Designing a nanobody against a Sphingobium acetyltransferase family protein

The target is a GCN5-related N-acetyltransferase family protein from Sphingobium, and the sequence used here may be just one domain of it. The site in question is a patch of surface formed by helix, strand and loop residues.

Target sequence: MDELQNVRDNEGEGRYELEGEGGTAIATYDRRDGALVFTHTQVPKALEGQGIASRLIAGALADVREKGLKVVPLCGFVAGYLDRHPEDQDLLALDAPG

Starting nanobody (VHH, 124 residues): QVQLVESGGGLVQPGGSLRLSCAASGFTLDDTIMGWFRQDPGKEREFVAALIWDYGITAYADSVKGRFTISRDNAKNTLYLQMNNPKPEDTAVYYCARGTDVLHYRRPEYYDYWGQGTQVTVSS

Modelled complex:
């Protein structure tokens, strides 16, 4: 399924975005050398209950992997997502490659 | 053999400053997350700040953001907490801790080495 294709990296604002009918879900990050530090995730109330935040984070992590970056999950939602998805934990900034 | 030793605690006036140090010996801090926690008698340890050693990336409890700064000196294998504009509510024993679990950096049970603590008292 192509659900992750709609997640975009808004580098100018330092956030990943996923647009929905009632607004845009965002995951805000600070870029550090070789890593994205996720600090906040916000989902519009109109989009709650639709799995939008999980789709947003999944798409963001796929983009991070494509760009060869690492992740620091200072936001509780991103940390929780990674906790539930061990297959993505190789992206954590503390993990050794391999 | 593995030790974390805090120093720099003491009495400070509100609005002043104090700098805590945490010297590590017996291990390198590469691939670690380092944290400062504090504790009042009879209460659980409270997260204050954390630093991901290799990247210098920091996080803070809301109650100290803008007032405290966590930092490191790689050459001295030492972690710091600069406490600016301290308040009486910041009075506590401060602990340095080392972990490797970035997902749970705010939770003291995920840190595997601890210092003995240093008392900070902010006069009222």
């Amino acid at each position: 399924m192509d659900e992750l294709q709609n997640v975009r990296d808004n580098e100018g604002e330092g956030r990943y975005e996923l647009e929905g009918e009632g607004g845009t879900a965002i995951a805000t990050y600070d870029r550090r050398d070789g890593a994205l530090v996720f600090t906040h995730t916000q989902v519009p109330k109109a989009l709650e209950g639709q799995g939008i935040a999980s789709r947003l984070i999944a798409g963001a992590l796929a983009d991070v992997r494509e760009k060869g970056l690492k992740v620091v999950p200072l936001c509780g939602f991103v940390a929780g997502y990674l906790d539930r998805h061990p297959e993505d934990q190789d992206l954590l900034a503390l993990d050794a490659p391999g | 053999q593995v030790q974390l030793v805090e120093s720099g605690g003491g009495l400070v006036q509100p609005g002043g400053s104090l700098r805590l140090s945490c010297a590590a010996s017996g291990f390198t801090l590469d691939d670690t997350i380092m944290g400062w926690f504090r504790q009042d008698p009879g209460k659980e340890r409270e997260f204050v700040a954390a630093l991901i050693w290799d990247y210098g990336i920091t996080a803070y409890a809301d109650s100290v953001k803008g007032r405290f700064t966590i930092s490191r000196d790689n050459a001295k294998n030492t972690l710091y907490l600069q406490m600016n504009n301290p308040k009486p509510e910041d009075t506590a024993v401060y602990y340095c801790a080392r972990g490797t679990d970035v997902l749970h950096y705010r939770r003291p049970e995920y840190y595997d080495y601890w210092g003995q603590g240093t008392q900070v008292t902010v006069s009222s």

On the target, the site takes in A79, L82, D83 and Q89 in helices, R32, A35, V37, K70, V72 and P73 in strands, and D33, G34, L74, L92, A93, L94 and D95 in loops. Numbering runs sequentially along each chain and follows no antibody scheme. All structures and outcomes here are computed, with nothing measured in the lab.

Each variant is made from the best design so far, called the baseline, and compared with it. Changes are always in the nanobody. The first baseline is the starting sequence, which the prediction cannot place reliably on the target.

1. Changing I to D at position 57, T to M at position 100, V to L at position 102 and L to Y at position 103 lowers predicted affinity. CDR2 gains a charge and CDR3 gains bulk at three positions. Neither design has a dependable pose, so contacts cannot explain the loss.

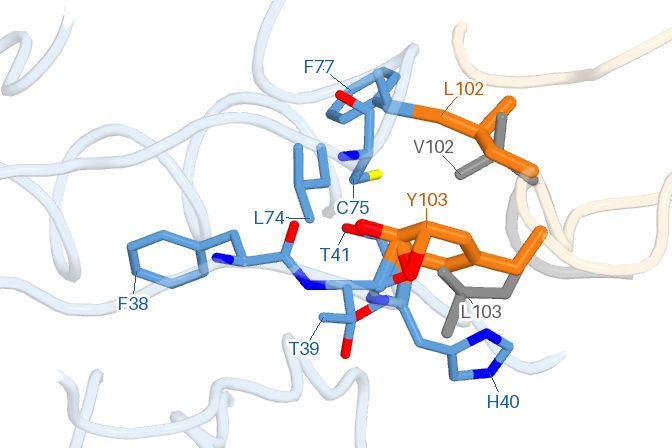
L to Y at position 103 and V to L at position 102, with the old binder laid onto the new pose, old side chains in gray, new ones in orange, and target residues including F38, H40, L74 and F77 in blue. Each close-up shows one of several predicted models, with close polar atoms joined by dashes; the text goes by what most predictions agree on, which may be fewer bonds.

2. On its own, L to Y at position 103 comes out behind in the prediction. The binding mode is still uncertain, but the cost can be assigned: in this background, a large ring with a hydroxyl does less well than leucine at this CDR3 position.

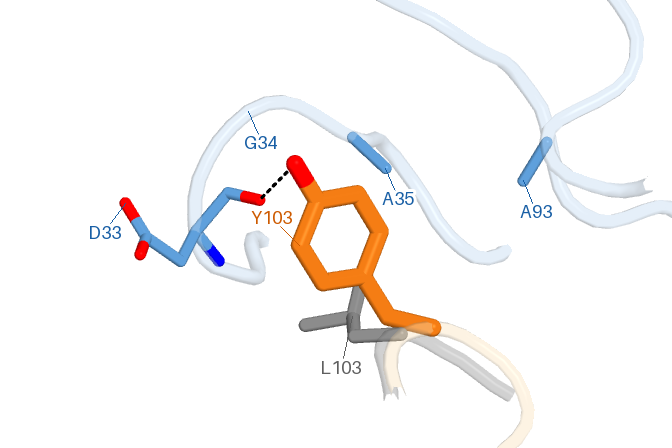
L to Y at position 103 with target D33, G34, A35 and A93, the old binder laid onto the new pose.

3. A variant with D to E at position 31, Y to F at position 55, I to W at position 57 and V to F at position 102 is predicted to bind more weakly. Extra aromatic rings offer more surface to bury, yet no clear docking arrangement emerges.

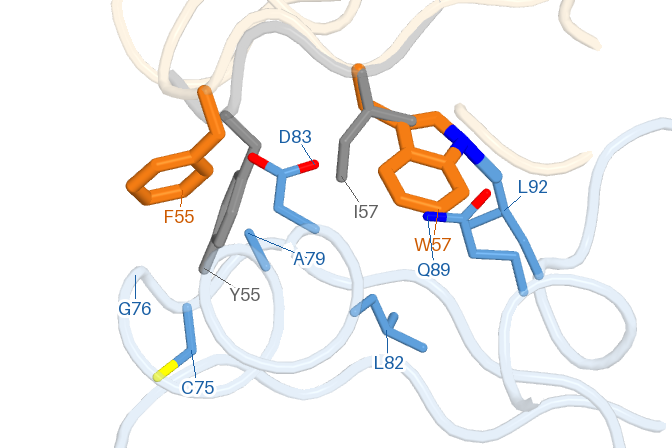
I to W at position 57 and Y to F at position 55 with target A79, L82, D83 and L92, the old binder overlaid on the new pose.

4. With D to S at position 30 and I to V at position 33, the modelled interaction gets weaker. CDR1 loses a negative charge and a little hydrophobic bulk, and the placement is too uncertain to say which matters.

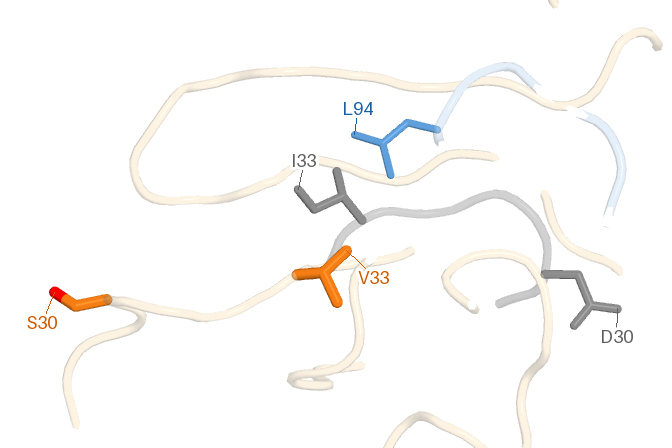
I to V at position 33 and D to S at position 30, shown with target L94.

5. Combining D to E at position 31, I to R at position 52, Y to N at position 55 and G to P at position 56 is inferior by the score. CDR2 becomes more polar and its backbone more restricted. Either could hurt, but there is no trustworthy interface to inspect.

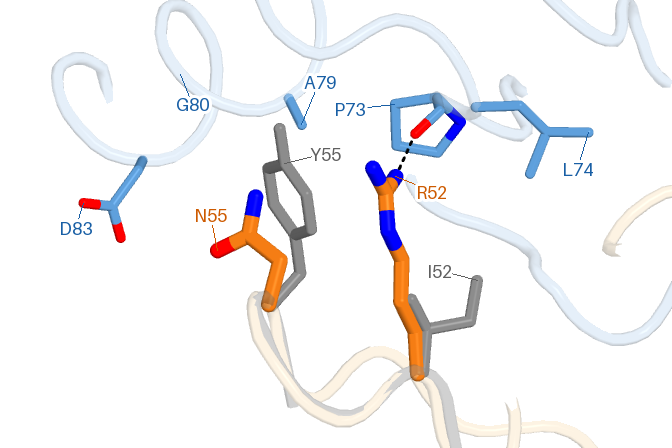
I to R at position 52 and Y to N at position 55 with target P73, L74, A79 and D83, the old binder superposed on the new pose.

6. The single change Y to E at position 105 gives lower predicted affinity. The nanobody remains without a settled position, so I can only infer that a carboxylate suits this part of CDR3 less than an aromatic ring does.

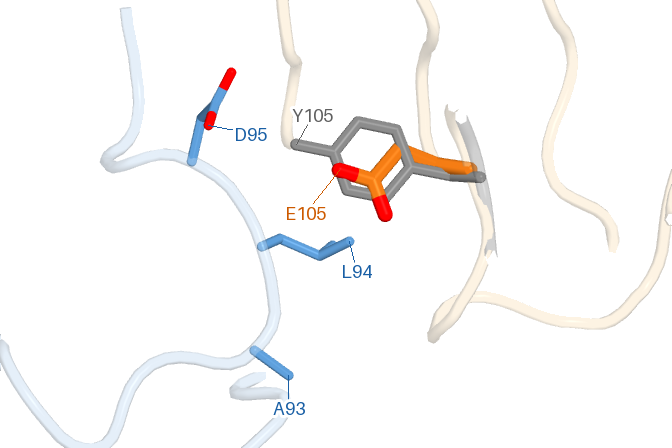
Y to E at position 105 with target A93, L94 and D95, the old binder laid onto the new pose.

7. Together, D to R at position 31, Y to F at position 55, T to A at position 58 and L to V at position 103 come out behind in the prediction. This reverses one charge, removes two hydroxyls and shortens a hydrophobic side chain. No reliable contacts help separate those effects.

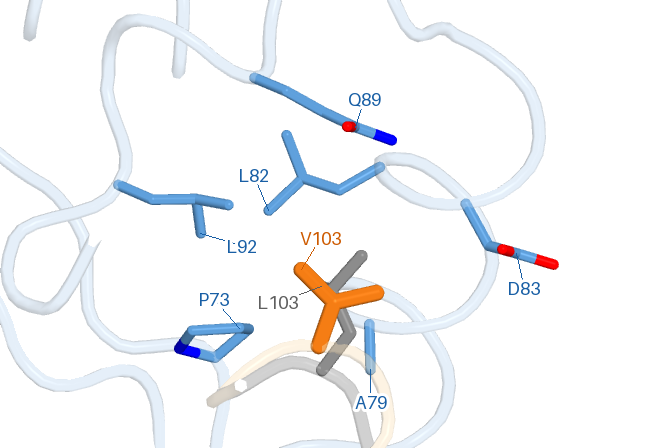
L to V at position 103, shown with target P73, A79, L82, D83, Q89 and L92.

8. Changing T to Q at position 32, Y to L at position 55, L to S at position 103 and Y to L at position 105 weakens the modelled interaction. Losing two rings and putting serine in place of leucine may remove useful packing surface, though that is a guess while the pose is unresolved.

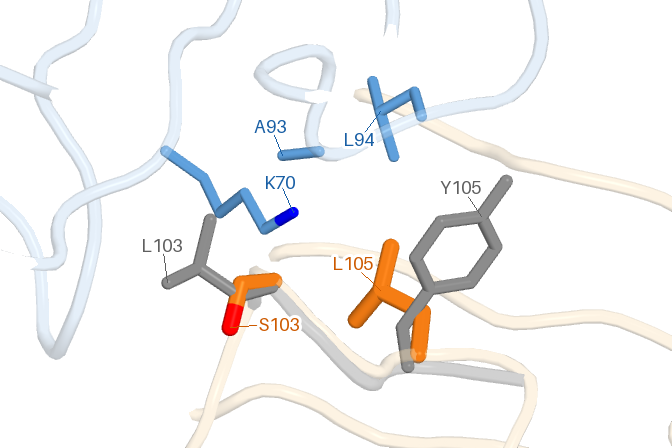
L to S at position 103 and Y to L at position 105 with target K70, A93 and L94, the old binder overlaid on the new pose.

9. With D to H at position 31, T to V at position 100, L to I at position 103 and Y to P at position 105, predicted affinity is lower. Proline could alter the shape of CDR3, but it is one change among four in an uncertain complex. The starting sequence remains the baseline.

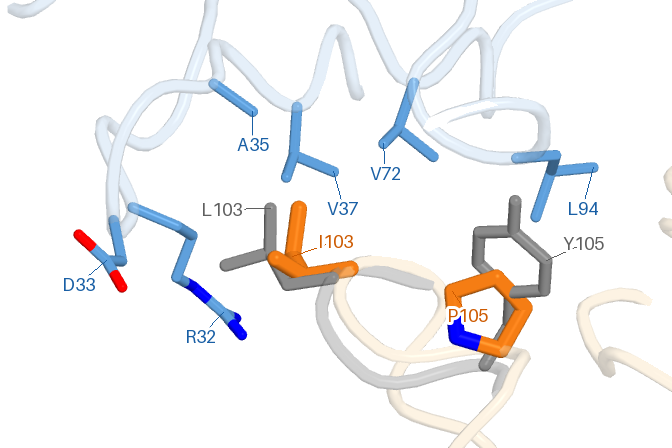
L to I at position 103 and Y to P at position 105 with target R32, V37, V72 and L94, the old binder superposed on the new pose.

10. The pair T to Y at position 32 and I to L at position 57 is inferior by the score. One adds a ring to CDR1 and the other moves a side-chain branch in CDR2. Neither design docks convincingly, so the cause stays open.

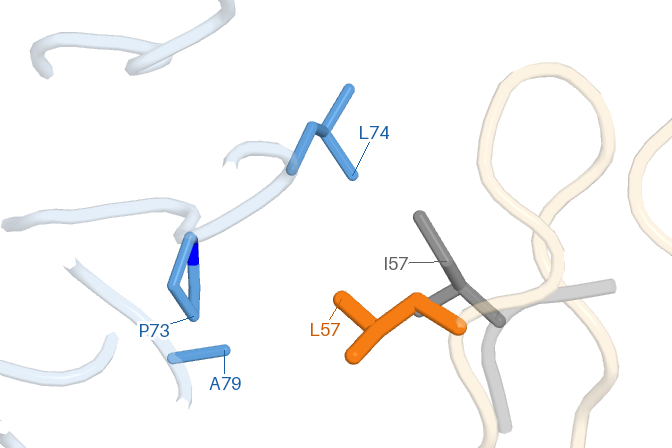
I to L at position 57 with target P73, L74 and A79, the old binder laid onto the new pose.

11. The variant with only Y to F at position 105 is predicted to bind more tightly and becomes the baseline. The nanobody now takes up a well-defined pose, with its F105 resting against target L74. Phenylalanine is tyrosine without the hydroxyl, so a reasonable inference is that this spot beside a leucine favors a wholly nonpolar ring. That fits the loss with glutamate, and also the losses with leucine and proline, although those two came with other changes.

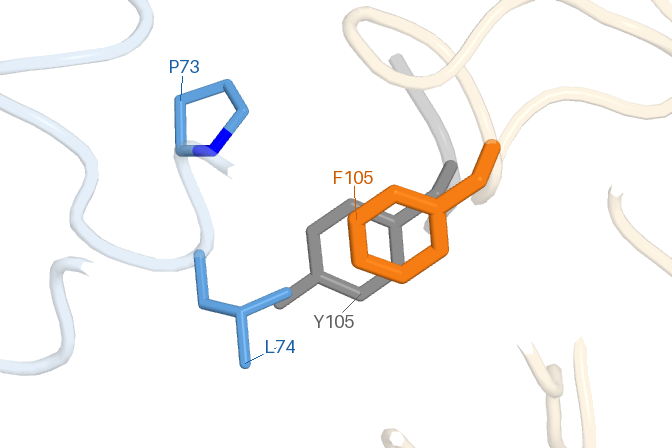
Y to F at position 105, shown with target P73 and L74.

12. Adding D to E at position 31, I to L at position 33, Y to W at position 55 and T to I at position 58 makes the modelled interaction much weaker. In the baseline, nanobody I33 lies against target L94 and nanobody Y55 against target A93, while nanobody D31 and T58 only graze target L94 and L74, respectively. The variant loses that defined pose. Larger or differently branched side chains may fit these target loops poorly, but no single change can be blamed.

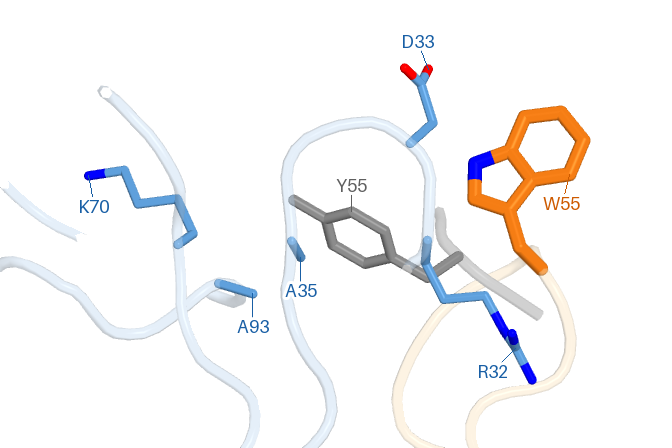
Y to W at position 55, shown with target R32, D33, A35, K70 and A93.

13. With A to I at position 59 and L to G at position 103, predicted affinity is far lower. Nanobody L103 had been nestled among target A79, L82, D83 and L92, whereas nanobody A59 only brushed target L74. The variant cannot be placed reliably. Glycine removes the side chain from a mostly hydrophobic patch and loosens the loop, making it the likelier cause, though added bulk at position 59 could contribute.

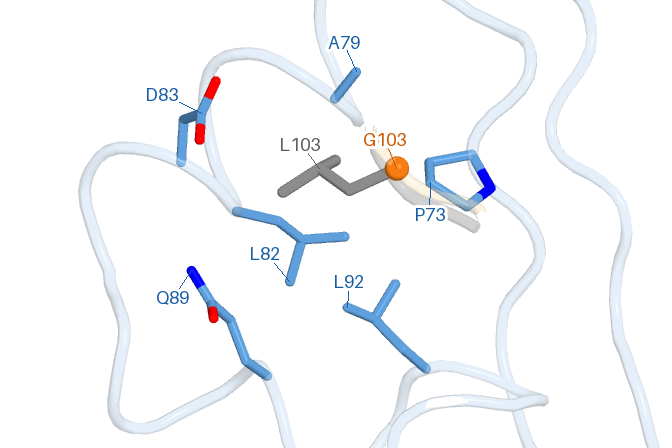
L to G at position 103 with target A79, L82, D83 and L92, the variant laid onto the earlier design's pose.

14. The set I to V at position 52, Y to K at position 55, L to Q at position 103 and R to Y at position 106 comes out far behind in the prediction. Baseline I52 sits against target V72 and L94, and baseline R106 makes only glancing contact with target L74. The variant trims the isoleucine, makes the packing residues at positions 55 and 103 charged or polar, and has no dependable pose. Losing nonpolar contact in several places at once is a plausible reason.

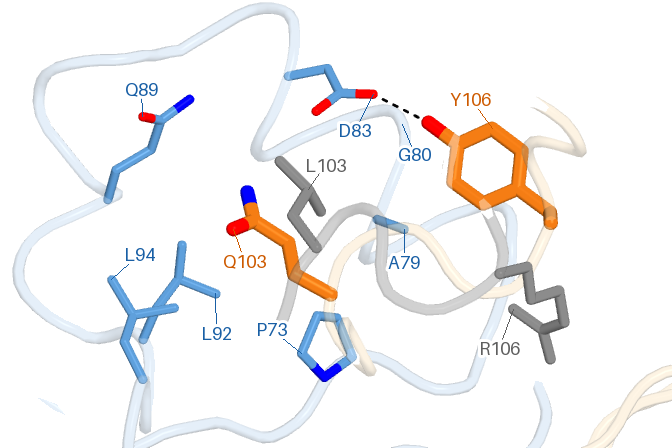
L to Q at position 103 and R to Y at position 106, shown with target residues including P73, A79, D83 and L92.

15. With D to S at position 54 and T to D at position 100, the modelled interaction gets stronger, and both changes join F105 in the baseline. Position 54 has no consistent contact with the target before or after, and position 100 just skims target L94 in both designs. These contacts do not explain the gain. In effect a negative charge moves from CDR2 to CDR3, which might influence loop shape or electrostatics.

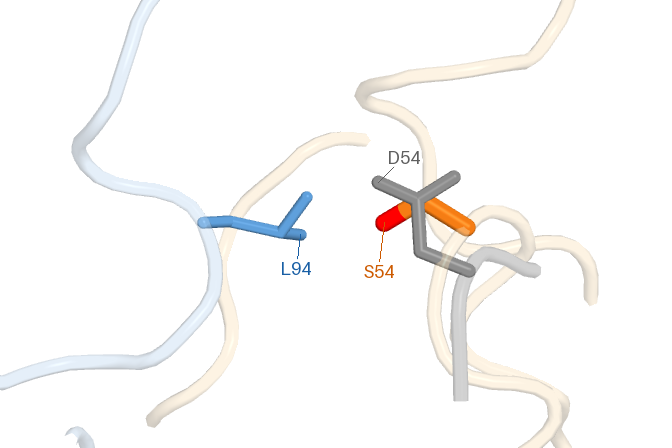
D to S at position 54, shown with target L94.

16. A variant with I to V at position 33 and L to I at position 103 is predicted to bind far more weakly. In the baseline, nanobody I33 leans on target L94, and nanobody L103 meets target A79, L82, Q89 and L92. Both changes are chemically conservative, yet the pose becomes uncertain. The result cannot show whether one change or their combination is responsible, and the baseline stays as it is.

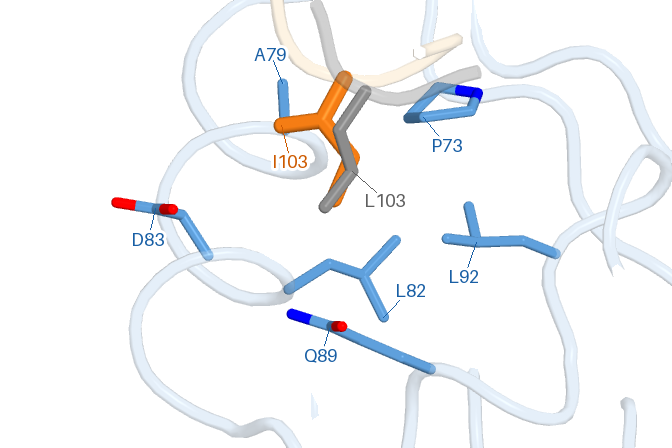
L to I at position 103, shown with target P73, A79, L82, D83, Q89 and L92.

17. Combining T to S at position 28, D to S at position 30, D to G at position 31 and L to I at position 103 comes out far ahead in the prediction, and all four are kept. Nanobody I103 retains leucine's contacts with target A79, L82, Q89 and L92 and also reaches target D83. Positions 28 and 30 have no lasting contact in either design. Nanobody D31 only grazed target L94, and G31 lightly touches both L94 and D95, while nanobody I33 no longer packs against L94. Removing two CDR1 carboxylates may ease repulsion from target D95, and glycine may let the loop adjust. No change earns the credit alone: I103 also appears in variants 9 and 16, and S30 in variant 4, all of which fall behind.

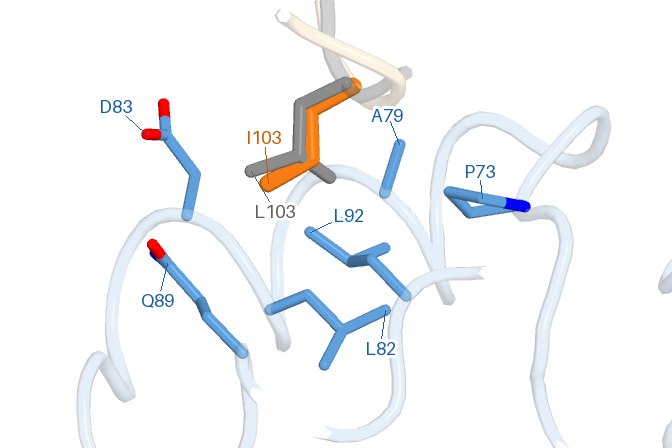
L to I at position 103, drawn with target P73, A79, L82, D83, Q89 and L92.

The best design overall is variant 17, which carries forward the changes from variants 11 and 15. It differs from the start by having S28, S30, G31, S54, D100, I103 and F105. Its predicted affinity is far higher than that of the starting nanobody, and its interface is modelled with confidence.

Final sequence: QVQLVESGGGLVQPGGSLRLSCAASGFSLSGTIMGWFRQDPGKEREFVAALIWSYGITAYADSVKGRFTISRDNAKNTLYLQMNNPKPEDTAVYYCARGDDVIHFRRPEYYDYWGQGTQVTVSS

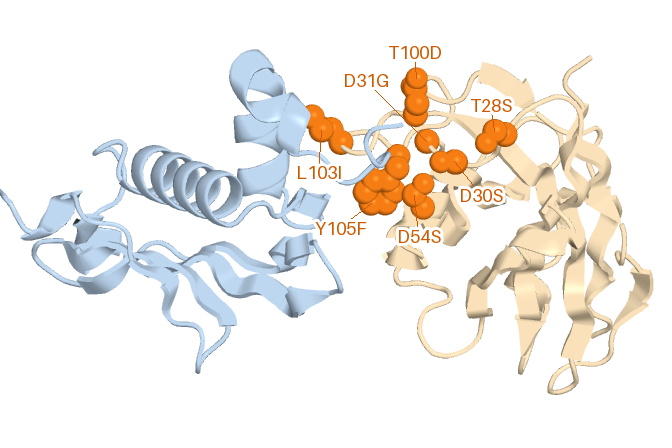
The whole final complex, with the target in pale blue, the nanobody in pale orange and side chains that differ from the start as orange spheres.

For this target, the predictions favor a mostly hydrophobic interface carried by CDR3 and CDR2. In CDR3, they favor an aliphatic side chain at position 103 against target A79, L82, D83, Q89 and L92, with leucine or isoleucine serving depending on the rest of the sequence. Position 105 does best with phenylalanine against target L74, the only gain traced to a single change. Nanobody V102 supplies a compact nonpolar contact with target V72, L92 and L94. Nanobody H104 hydrogen-bonds to target D83, though no variant tests its importance.

In CDR2, the favored design keeps its original packing residues. Nanobody I52 meets target V72, nanobody I57 lies against target R32, V37 and V72, and the aromatic Y55 of the nanobody spans target A35, K70, A93 and L94. Every variant that alters these positions falls behind, although always with other changes present. For CDR1, the predictions tentatively favor small, uncharged residues at positions 30 and 31.

The clearest things to avoid are tyrosine at position 103 and glutamate at position 105, each of which lowers the predicted affinity of the starting sequence by itself. The combined variants also argue, less directly, against glycine or polar residues at position 103 and against charges at the CDR2 packing positions. Even a conservative change needs checking in the exact sequence that will carry it.